# Tuning an antibody interface against CutA

The starting design is an antibody Fv directed at the divalent-cation tolerance protein CutA from an unclassified Candidatus Micrarchaeota.

Target sequence: MLLIFSTFPSKKEAEAPAENAVKKGLAKCANIFPCSSIYKWKGKIQNEKEWVLELKASEKKYAEIESLLLKSHPYELPAIYAIKAERISGKFNAWIRD

Starting design: VH: QVQLVQSGAEVKKPGSSVKVSCKASGYSLSTDLLHWVRQAPGQGLEWIGWIFALFDFTEYNEKFKGKATITADESTNTAYMELSSLRSEDTAVYYCARELNKKGLRYWGQGTLVTVSS VL: DIQMTQSPSTLSASVGDRVTITCRSSQSLYHKRRINRLEWYQQKPGKAPKLLIYKISNLASGVPARFSGSGSGTEFTLTISSLQPDDFATYYCFQTYSKPFTFGQGTKVEVK

Computed backbone of the complex, before any changes:
């Protein structure tokens, strides 16, 4: 199972690809949560509110999910990355891989 | 050579529906966003929505939610827009247009005139 | 919704004139991380629109160099440095910064 992450400037903009990914079976579920983002931009530290999209999907779906996010994303250089789950409860893993 | 060819003009009665087609050639429809734009007679342009056909991912101008339904058939490389519950103010030329890698609407169909009259 | 207002609505000009069309947005189209998507289109009667400029100032492929775009924030300009006979048409600005995407009402450039 992968946790696939991308950050968005608003909740609505995270919700659109999340709903599509779940509806089309690219991901089994999505979590959306606010965060504070701290980063350097043109030499200055930024502190902004963003929305994290976390998609739960099988490993074989990564390329399709990345394409969905890249093509529709409001940012010029969006953050998109994945983390592999090391341990997963059996019923949940079966559902993700279904 | 990239081309978008739309279905022919339609004359419809109020309350009916119409389905406009947009057939792509020279590229796969599924690779880019395809937009729909309308122009009422003597008026400006108005954005309806788009589809990312690979994932059947659509976004609509709220004004057209419930009025327009955008779909695609990858096997025929053709997109569709259906307009329901037609009224006289739906009379317009309807265009499909391909967005190329966030660089604007580069390729346009020839337009389809939909006339709604009693 | 972001309203786009063009000026003038109609412009009379002669071949060789420098033509300037202005587009004003009801709110800023700038964010440091967002794609700044302000586009210009040309349309002739009975034909589909043609892309001229994308991302405020980038000339689309195959568009003559006499066309240029500029602006920032809420005010954007399309300039034709020396008007040609082929340039008599209606021009639209278009924002894809935020949904719903919106066009300006158009500027008709006609023979003086």
């Amino acid at each position: 199972m992968l946790l696939i992450f991308s950050t968005f400037p608003s909740k609505k903009e995270a919700e659109a690809p999340a709903e599509n990914a779940v509806k089309k079976g690219l991901a089994k579920c999505a979590n959306i949560f606010p965060c504070s983002s701290i980063y350097k931009w043109k030499g200055k530290i930024q502190n902004e509110k963003e929305w994290v999209l976390e998609l739960k999907a099988s490993e074989k779906k990564y390329a399709e999910i990345e394409s969905l996010l890249l093509k529709s994303h409001p940012y010029e250089l969006p953050a998109i990355y994945a983390i592999k789950a090391e341990r997963i409860s059996g019923k949940f893993n079966a559902w993700i891989r279904d | 050579q990239v081309q978008l060819v739309q279905s022919g003009a339609e004359v419809k009665k109020p309350g009916s529906s119409v389905k406009v087609s947009c057939k792509a050639s020279g590229y796969s429809l599924s690779t880019d966003l395809l937009h729909w734009v309308r122009q009422a007679p003597g008026q400006g342009l108005e954005w309806i929505g788009w589809i990312f056909a690979l994932f059947d991912f659509t976004e609509y101008n709220e004004k057209f939610k419930g009025k327009a339904t955008i779909t695609a058939d990858e096997s025929t490389n053709t997109a569709y827009m259906e307009l329901s519950s037609l009224r006289s103010e739906d009379t317009a030329v309807y265009y499909c247009a391909r967005e190329l890698n966030k660089k604007g609407l580069r390729y346009w169909g020839q337009g389809t005139l939909v006339t709604v009259s009693s | 919704d972001i309203q786009m207002t063009q000026s003038p609505s109609t412009l009379s000009a002669s071949v060789g004139d420098r033509v300037t069309i202005t587009c004003r947005s009801s709110q800023s189209l700038y964010h440091k991380r967002r794609i700044n998507r302000l586009e210009w289109y040309q349309q002739k009667p009975g034909k589909a629109p043609k892309l001229l400029i994308y991302k405020i100032s980038n000339l689309a492929s195959g568009v003559p160099a006499r066309f240029s775009g500029s602006g920032s924030g809420t005010e954007f300009t399309l300039t034709i440095s020396s008007l040609q006979p082929d340039d008599f048409a209606t021009y639209y600005c278009f924002q894809t910064y935020s949904k719903p995407f919106t066009f300006g009402q158009g500027t008709k450039v006609e023979v003086k």

All structures and outcomes here are computed predictions, not measurements, and real binding may differ. Antibody residues carry H: or L: for the heavy or light chain and are numbered sequentially along each; target residues have no prefix.

The Fv sits across two neighbouring surfaces. In CDR-H2, H:F52, H:F55 and H:F57 lie on a helical face around N20 and L68, while H:D32 in CDR-H1 pairs with K71. CDR-L1 reaches toward Y39, W41 and the P74–E76 loop, with L:K32, L:R33 and L:R34 forming salt bridges to E48, E50 and E13, respectively.

## Variant 1

H:D32R + H:D56R makes predicted binding much weaker than in the starting design. The first aspartate paired with K71 and the second, in CDR-H2, rested against K24. Arginines would put positive charge beside both lysines, so repulsion is plausible, but the model cannot place this variant reliably.

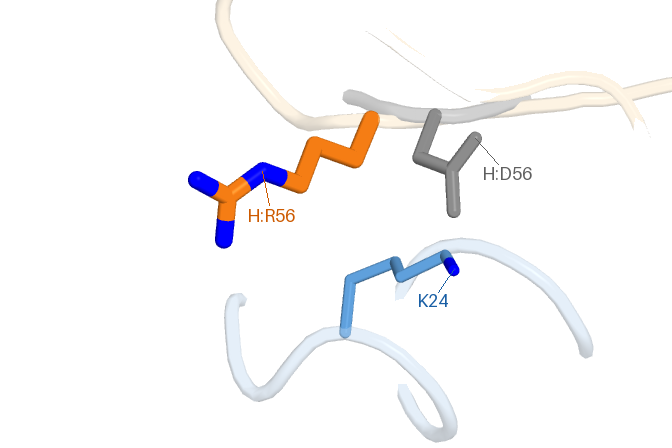
H:D56R near target K24, with the old side chain in gray, the new one in orange and the target in blue. Dashes in these pictures mark polar contacts in a single prediction; the description keeps to bonds found in a majority of the models.

## Variant 2

L:R33W + L:I35L, both in CDR-L1, outperforms the start in silico and becomes the current lead. Tryptophan gives up the E50 salt bridge but hydrogen-bonds to Y39, keeping the packing on Y39 and Y75 and the backbone bond to E76. Leucine retains only the E76 contact, losing P74 and Y75, while L:H31 now meets Y75. Aromatic packing may offset the lost charge pair, though neither mutation is tested alone.

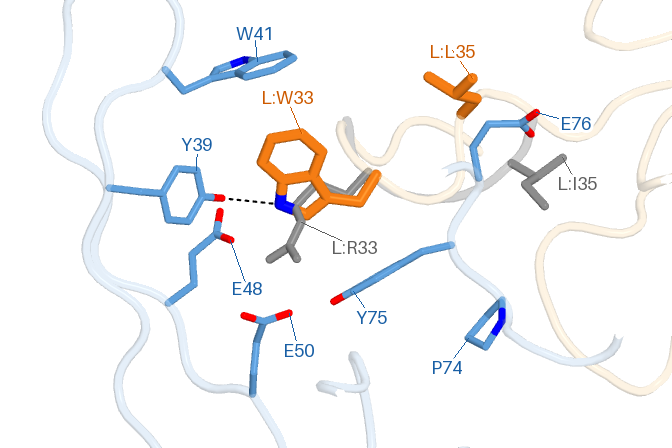
L:R33W + L:I35L among target Y39, E50, P74, Y75 and E76.

## Variant 3

H:F55L + H:F57L is a far poorer predicted binder than the current lead. Position H:55 loses L26, S67 and its backbone hydrogen bond to N20, and H:57 loses A16, P17 and S72. Leucine is still hydrophobic, but it seems too small to cover these helices as the rings do.

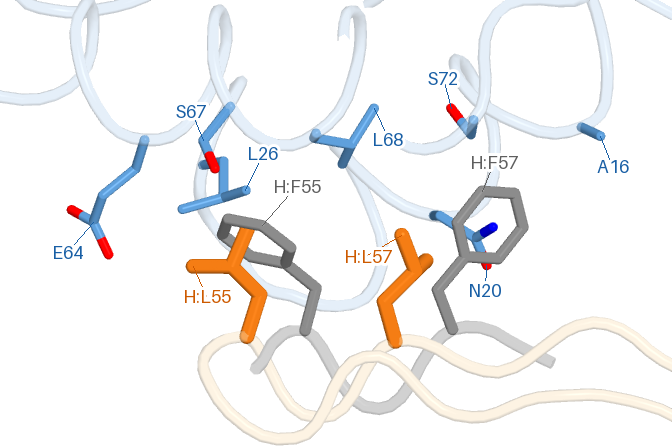
H:F55L + H:F57L against target A16, N20, L26, S67, L68 and S72.

## Variant 4

With H:D32I + H:F55Y, the modelled interaction gets much weaker. Isoleucine cannot keep the K71 salt bridge and finds no stable partner. Tyrosine holds E64 and S67 but loses N20, L26 and L68, perhaps because its hydroxyl is awkward beside two leucines. Either mutation could account for the drop.

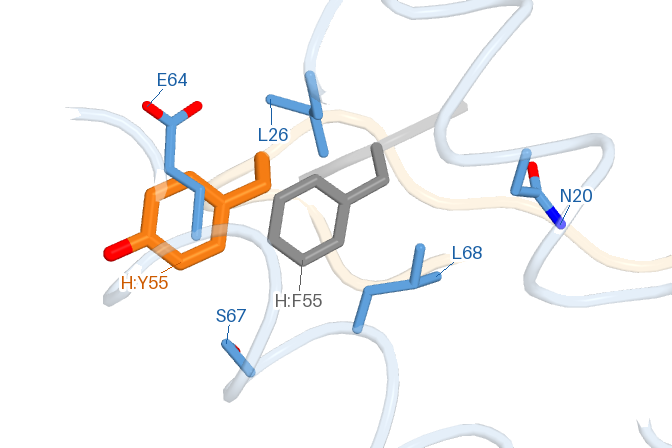
H:F55Y with target N20, L26, E64, S67 and L68.

## Variant 5

H:S28N + H:T31K + H:L54K is a better predicted binder, and all three mutations are carried forward. In CDR-H1, H:28 has no lasting target contact before or after, and H:31 loses its backbone hydrogen bond to K71. In CDR-H2, H:54 only grazes S67 as either residue. H:N101 also loses its bond to K71, so the contacts do not explain the gain.

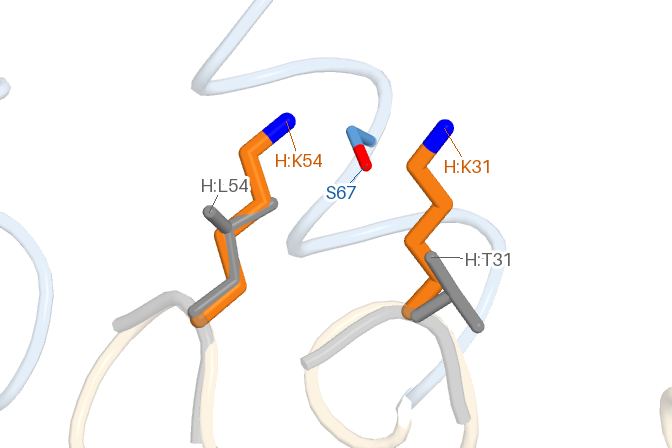
H:T31K + H:L54K, shown with target S67.

## Variant 6

H:K54L + L:K32P underperforms the current lead in silico. The restored leucine stays at the margin, near S67. Proline keeps the packing on Y39 and W41 but gives up lysine's hydrogen bond to Q46 and salt bridge to E48, and its neighbour L:W33 loses its Y39 hydrogen bond and W41 contact. New contacts elsewhere, including CDR-H3 bonds to K71, apparently do not compensate, but the two mutations' effects cannot be separated.

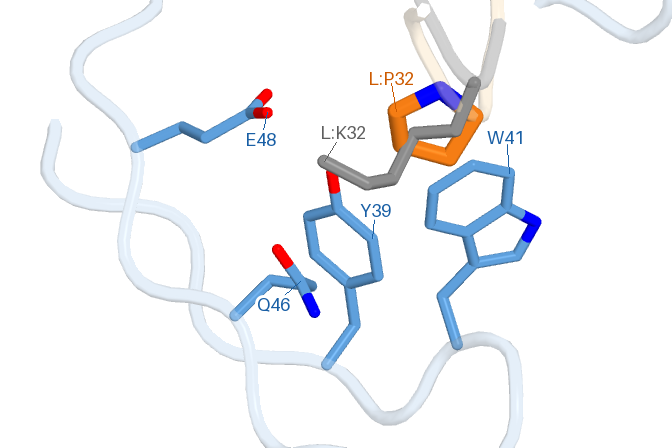
L:K32P beside target Y39, W41, Q46 and E48.

## Variant 7

H:L33Q + H:D56Y is much less likely to bind, by the model. In CDR-H1, glutamine adds a hydrogen bond to the K71 backbone, which leucine lacked, while tyrosine only brushes N20 and K24, as aspartate did. H:F52 slips off S67, but the contacts hardly account for so large a loss.

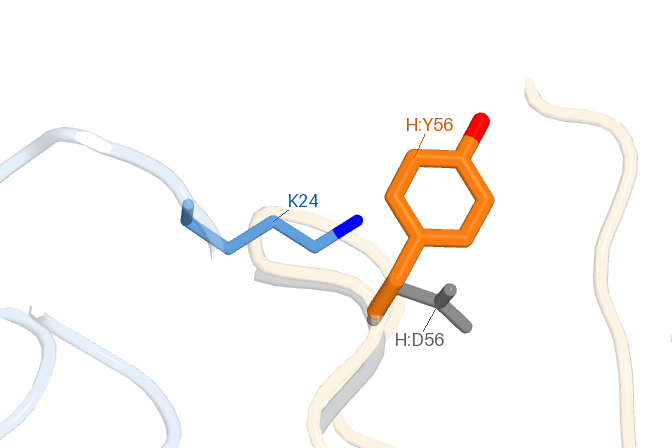
H:D56Y next to target K24.

## Variant 8

For H:L33Y + H:E59I, predicted binding is far weaker. Tyrosine turns a glancing contact with K71 into packing and a bond to its backbone, and H:59 in CDR-H2 remains marginal at A16. However, H:F52 loses S67 and L68, and H:K102 in CDR-H3 loses its bond to the L70 backbone. Both replacements of H:L33 coincide with lost H:F52 packing, so engaging K71 this way may displace the ring.

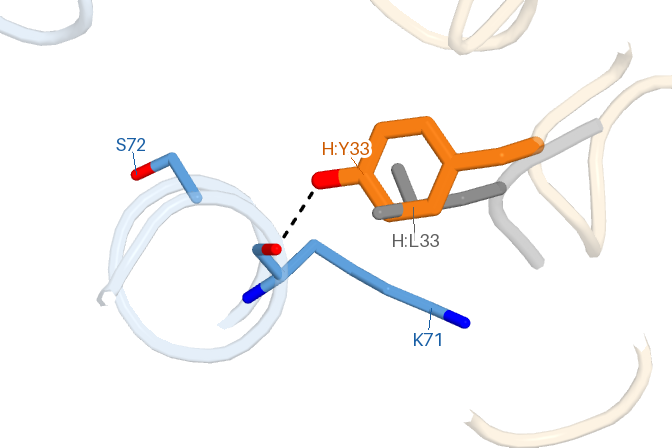
H:L33Y alongside target K71 and S72.

## Variant 9

L:K32P + L:W33K strengthens the modelled interaction and becomes the current lead. Proline again rests on Y39 and W41 without the Q46 and E48 contacts. Lysine at L:33 gives up W41 and the Y39 hydrogen bond but restores the E50 salt bridge, still lying along Y39 and Y75. L:H31 also gains a hydrogen bond to E48.

The same proline appeared in the weaker variant 6, so its value may depend on its neighbour, or that earlier loss may have come from H:K54L.

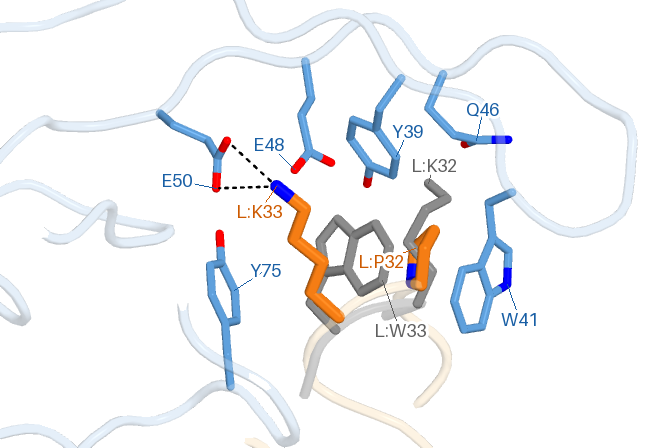
L:K32P + L:W33K among target Y39, W41, Q46, E48, E50 and Y75.

## Variant 10

L:L35K + L:Y97F leaves predicted binding about unchanged, and the current lead stays. Lysine lies against E76 as leucine did, forming no salt bridge and losing the W41 contact. Position L:97, in CDR-L3, has no consistent target contact with either ring. Both sites appear to tolerate these swaps.

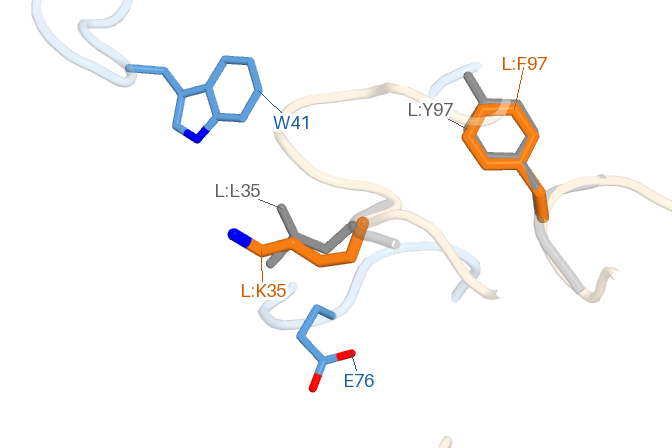
L:L35K + L:Y97F, shown with target W41 and E76.

## Variant 11

H:F52P + H:F57N underperforms badly in silico. The model finds no dependable placement, so new contacts cannot be read. The two rings had covered A16, P17, N20, S67, L68, K71 and S72 between them. A small polar asparagine probably cannot replace that packing, and proline may also distort CDR-H2.

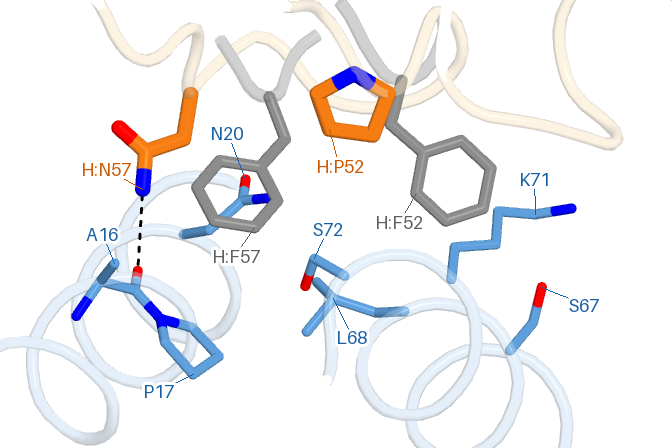
H:F52P + H:F57N with target A16, P17, N20, L68, K71 and S72.

## Variant 12

L:K33A + L:K55A gives a much poorer predicted binder. Alanine at L:33 keeps Y75 and the backbone bond to E76 but reaches neither Y39 nor E50. In CDR-L2, L:55 loses its E76 salt bridge, and the L:H31 bond to E48 goes too. This acidic patch seems to reward long, positive side chains, although each lysine's share is unknown.

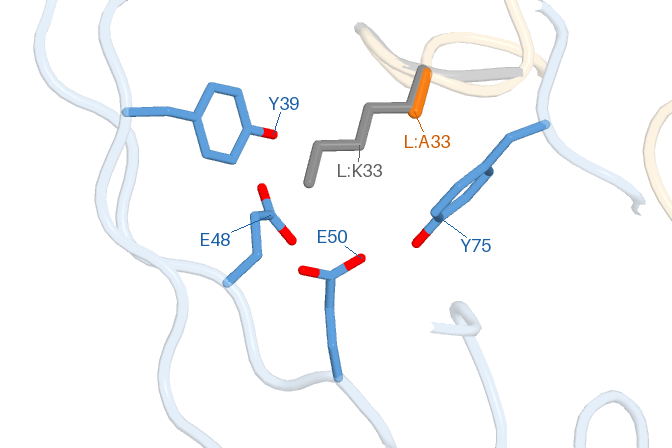
L:K33A facing target Y39, E48, E50 and Y75.

## Variant 13

H:F57T + H:K102M sharply weakens the modelled interaction, and the resulting complex is too uncertain to interpret. Threonine offers little of the surface that phenylalanine spread across the helices. Methionine cannot donate the hydrogen bonds that lysine made to the L70 and H73 backbone. Either loss could unseat the heavy chain.

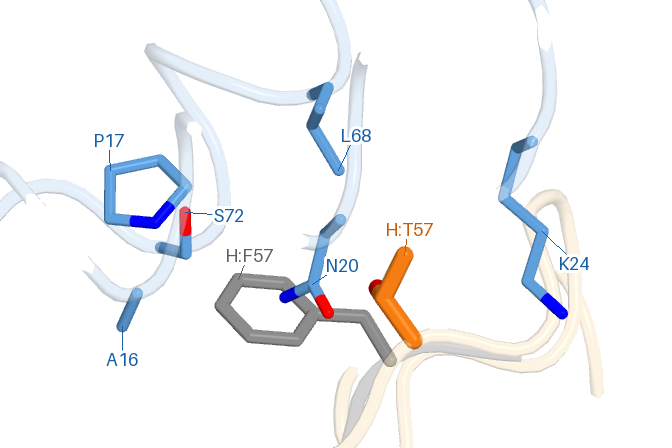
H:F57T amid target A16, P17, N20, K24, L68 and S72.

## Variant 14

L:Y30T + L:R34I is more likely to bind, by the model, and takes over as the current lead. Threonine only skims W41, where tyrosine made a hydrogen bond. Isoleucine keeps arginine's packing on P9 and Y75, and the E13 salt bridge passes to L:K99 in CDR-L3. H:L33 now packs against K71 and H:K102 against Y75, although L:H31 loses its E48 bond. The smaller CDR-L1 side chains may let other loops settle closer.

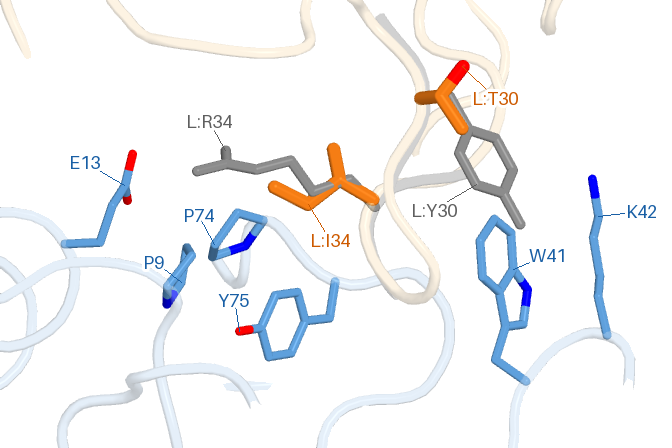
L:Y30T + L:R34I near target P9, E13, W41, P74 and Y75.

## Variant 15

With H:K31G + L:P32Y + L:I34R, predicted binding is weaker. Glycine stays peripheral at K71, tyrosine meets Y39 and W41 as proline did, and arginine regains the E13 salt bridge. Despite new hydrogen bonds elsewhere, the packing gained by H:L33 and H:K102 disappears, as does a salt bridge from L:R37 to E76. This partial reversal of variant 14 suggests, without isolating it, that a compact residue suits L:34.

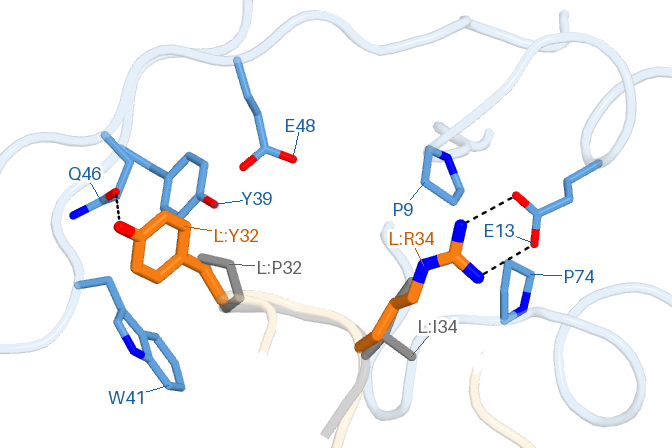
L:P32Y + L:I34R with target P9, E13, Y39, W41 and E48.

## Variant 16

H:F57I + L:P32R falls far below the current lead in silico. Arginine leaves Y39 but recovers the Q46 hydrogen bond and E48 salt bridge. Isoleucine keeps N20 and L68 and picks up K24, yet loses A16, P17 and S72. The H:F55 bond to N20 and the L:K99 salt bridge also break. Added polar contacts seem a poor trade for the ring's coverage.

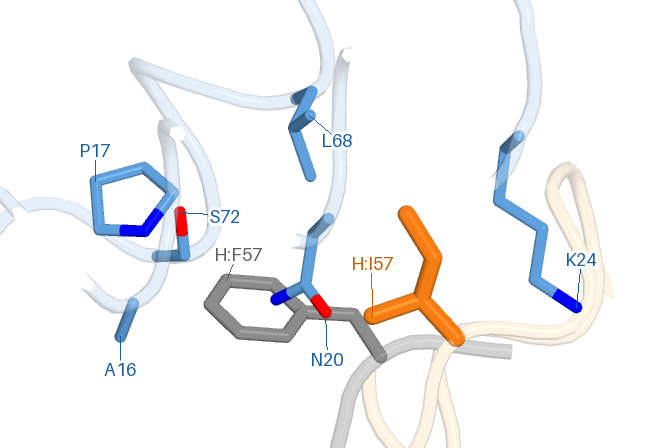
H:F57I against target A16, P17, N20, K24, L68 and S72.

## Variant 17

H:F55L + L:P32Y is a far poorer predicted binder. Leucine holds L26, E64 and L68 but loses S67 and the backbone bond to N20, as in variant 3. Tyrosine adds E48 to proline's contacts, while L:K33 comes off Y39 and H:K102 loses L70 and Y75. Each mutation has appeared in another weaker variant, so both may contribute.

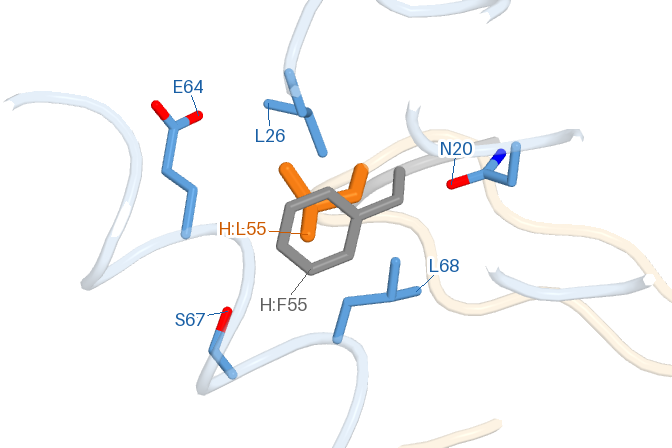
H:F55L beside target N20, L26, E64, S67 and L68.

## The final design

Variant 14 is the best overall, a far better predicted binder than the start, with a confidently modelled interface. It carries H:S28N + H:T31K + H:L54K + L:Y30T + L:K32P + L:R33K + L:R34I + L:I35L.

Final sequence: VH: QVQLVQSGAEVKKPGSSVKVSCKASGYNLSKDLLHWVRQAPGQGLEWIGWIFAKFDFTEYNEKFKGKATITADESTNTAYMELSSLRSEDTAVYYCARELNKKGLRYWGQGTLVTVSS VL: DIQMTQSPSTLSASVGDRVTITCRSSQSLTHPKILNRLEWYQQKPGKAPKLLIYKISNLASGVPARFSGSGSGTEFTLTISSLQPDDFATYYCFQTYSKPFTFGQGTKVEVK

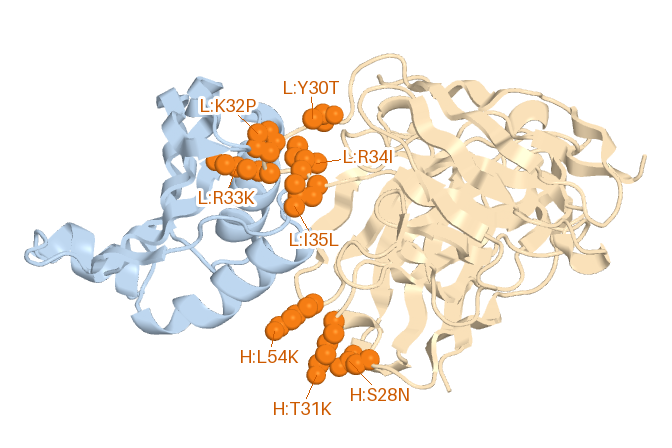
The whole final complex, with the target in pale blue, the binder in pale orange and side chains that differ from the start as orange spheres.

## What CutA wants from a binder

On the helical face, the predictions favor phenylalanines at H:52, H:55 and H:57, gathered around L68. Beside them, they favor an acid at H:32 for K71, leucine at H:33, and lysine at H:102 to bond with the L70 and H73 backbone.

On the strands and loops, the preference is for positive charge at particular positions: L:K33 for E50, L:R37 and L:K55 for E76, and L:K99 for E13. Position L:33 appears to need enough length to lie along both Y39 and Y75. Compact nonpolar residues suit its flanks, with L:P32 on Y39 and W41 and L:I34 on P9 and Y75.

Because mutations always came in groups, these preferences are inferences. The predictions argue against replacing the CDR-H2 phenylalanines, even with leucine or tyrosine, against facing K71 and K24 with arginines, and against trimming L:K33 and L:K55 to alanine. They also disfavor adding a hydrogen bond or salt bridge at the expense of existing packing.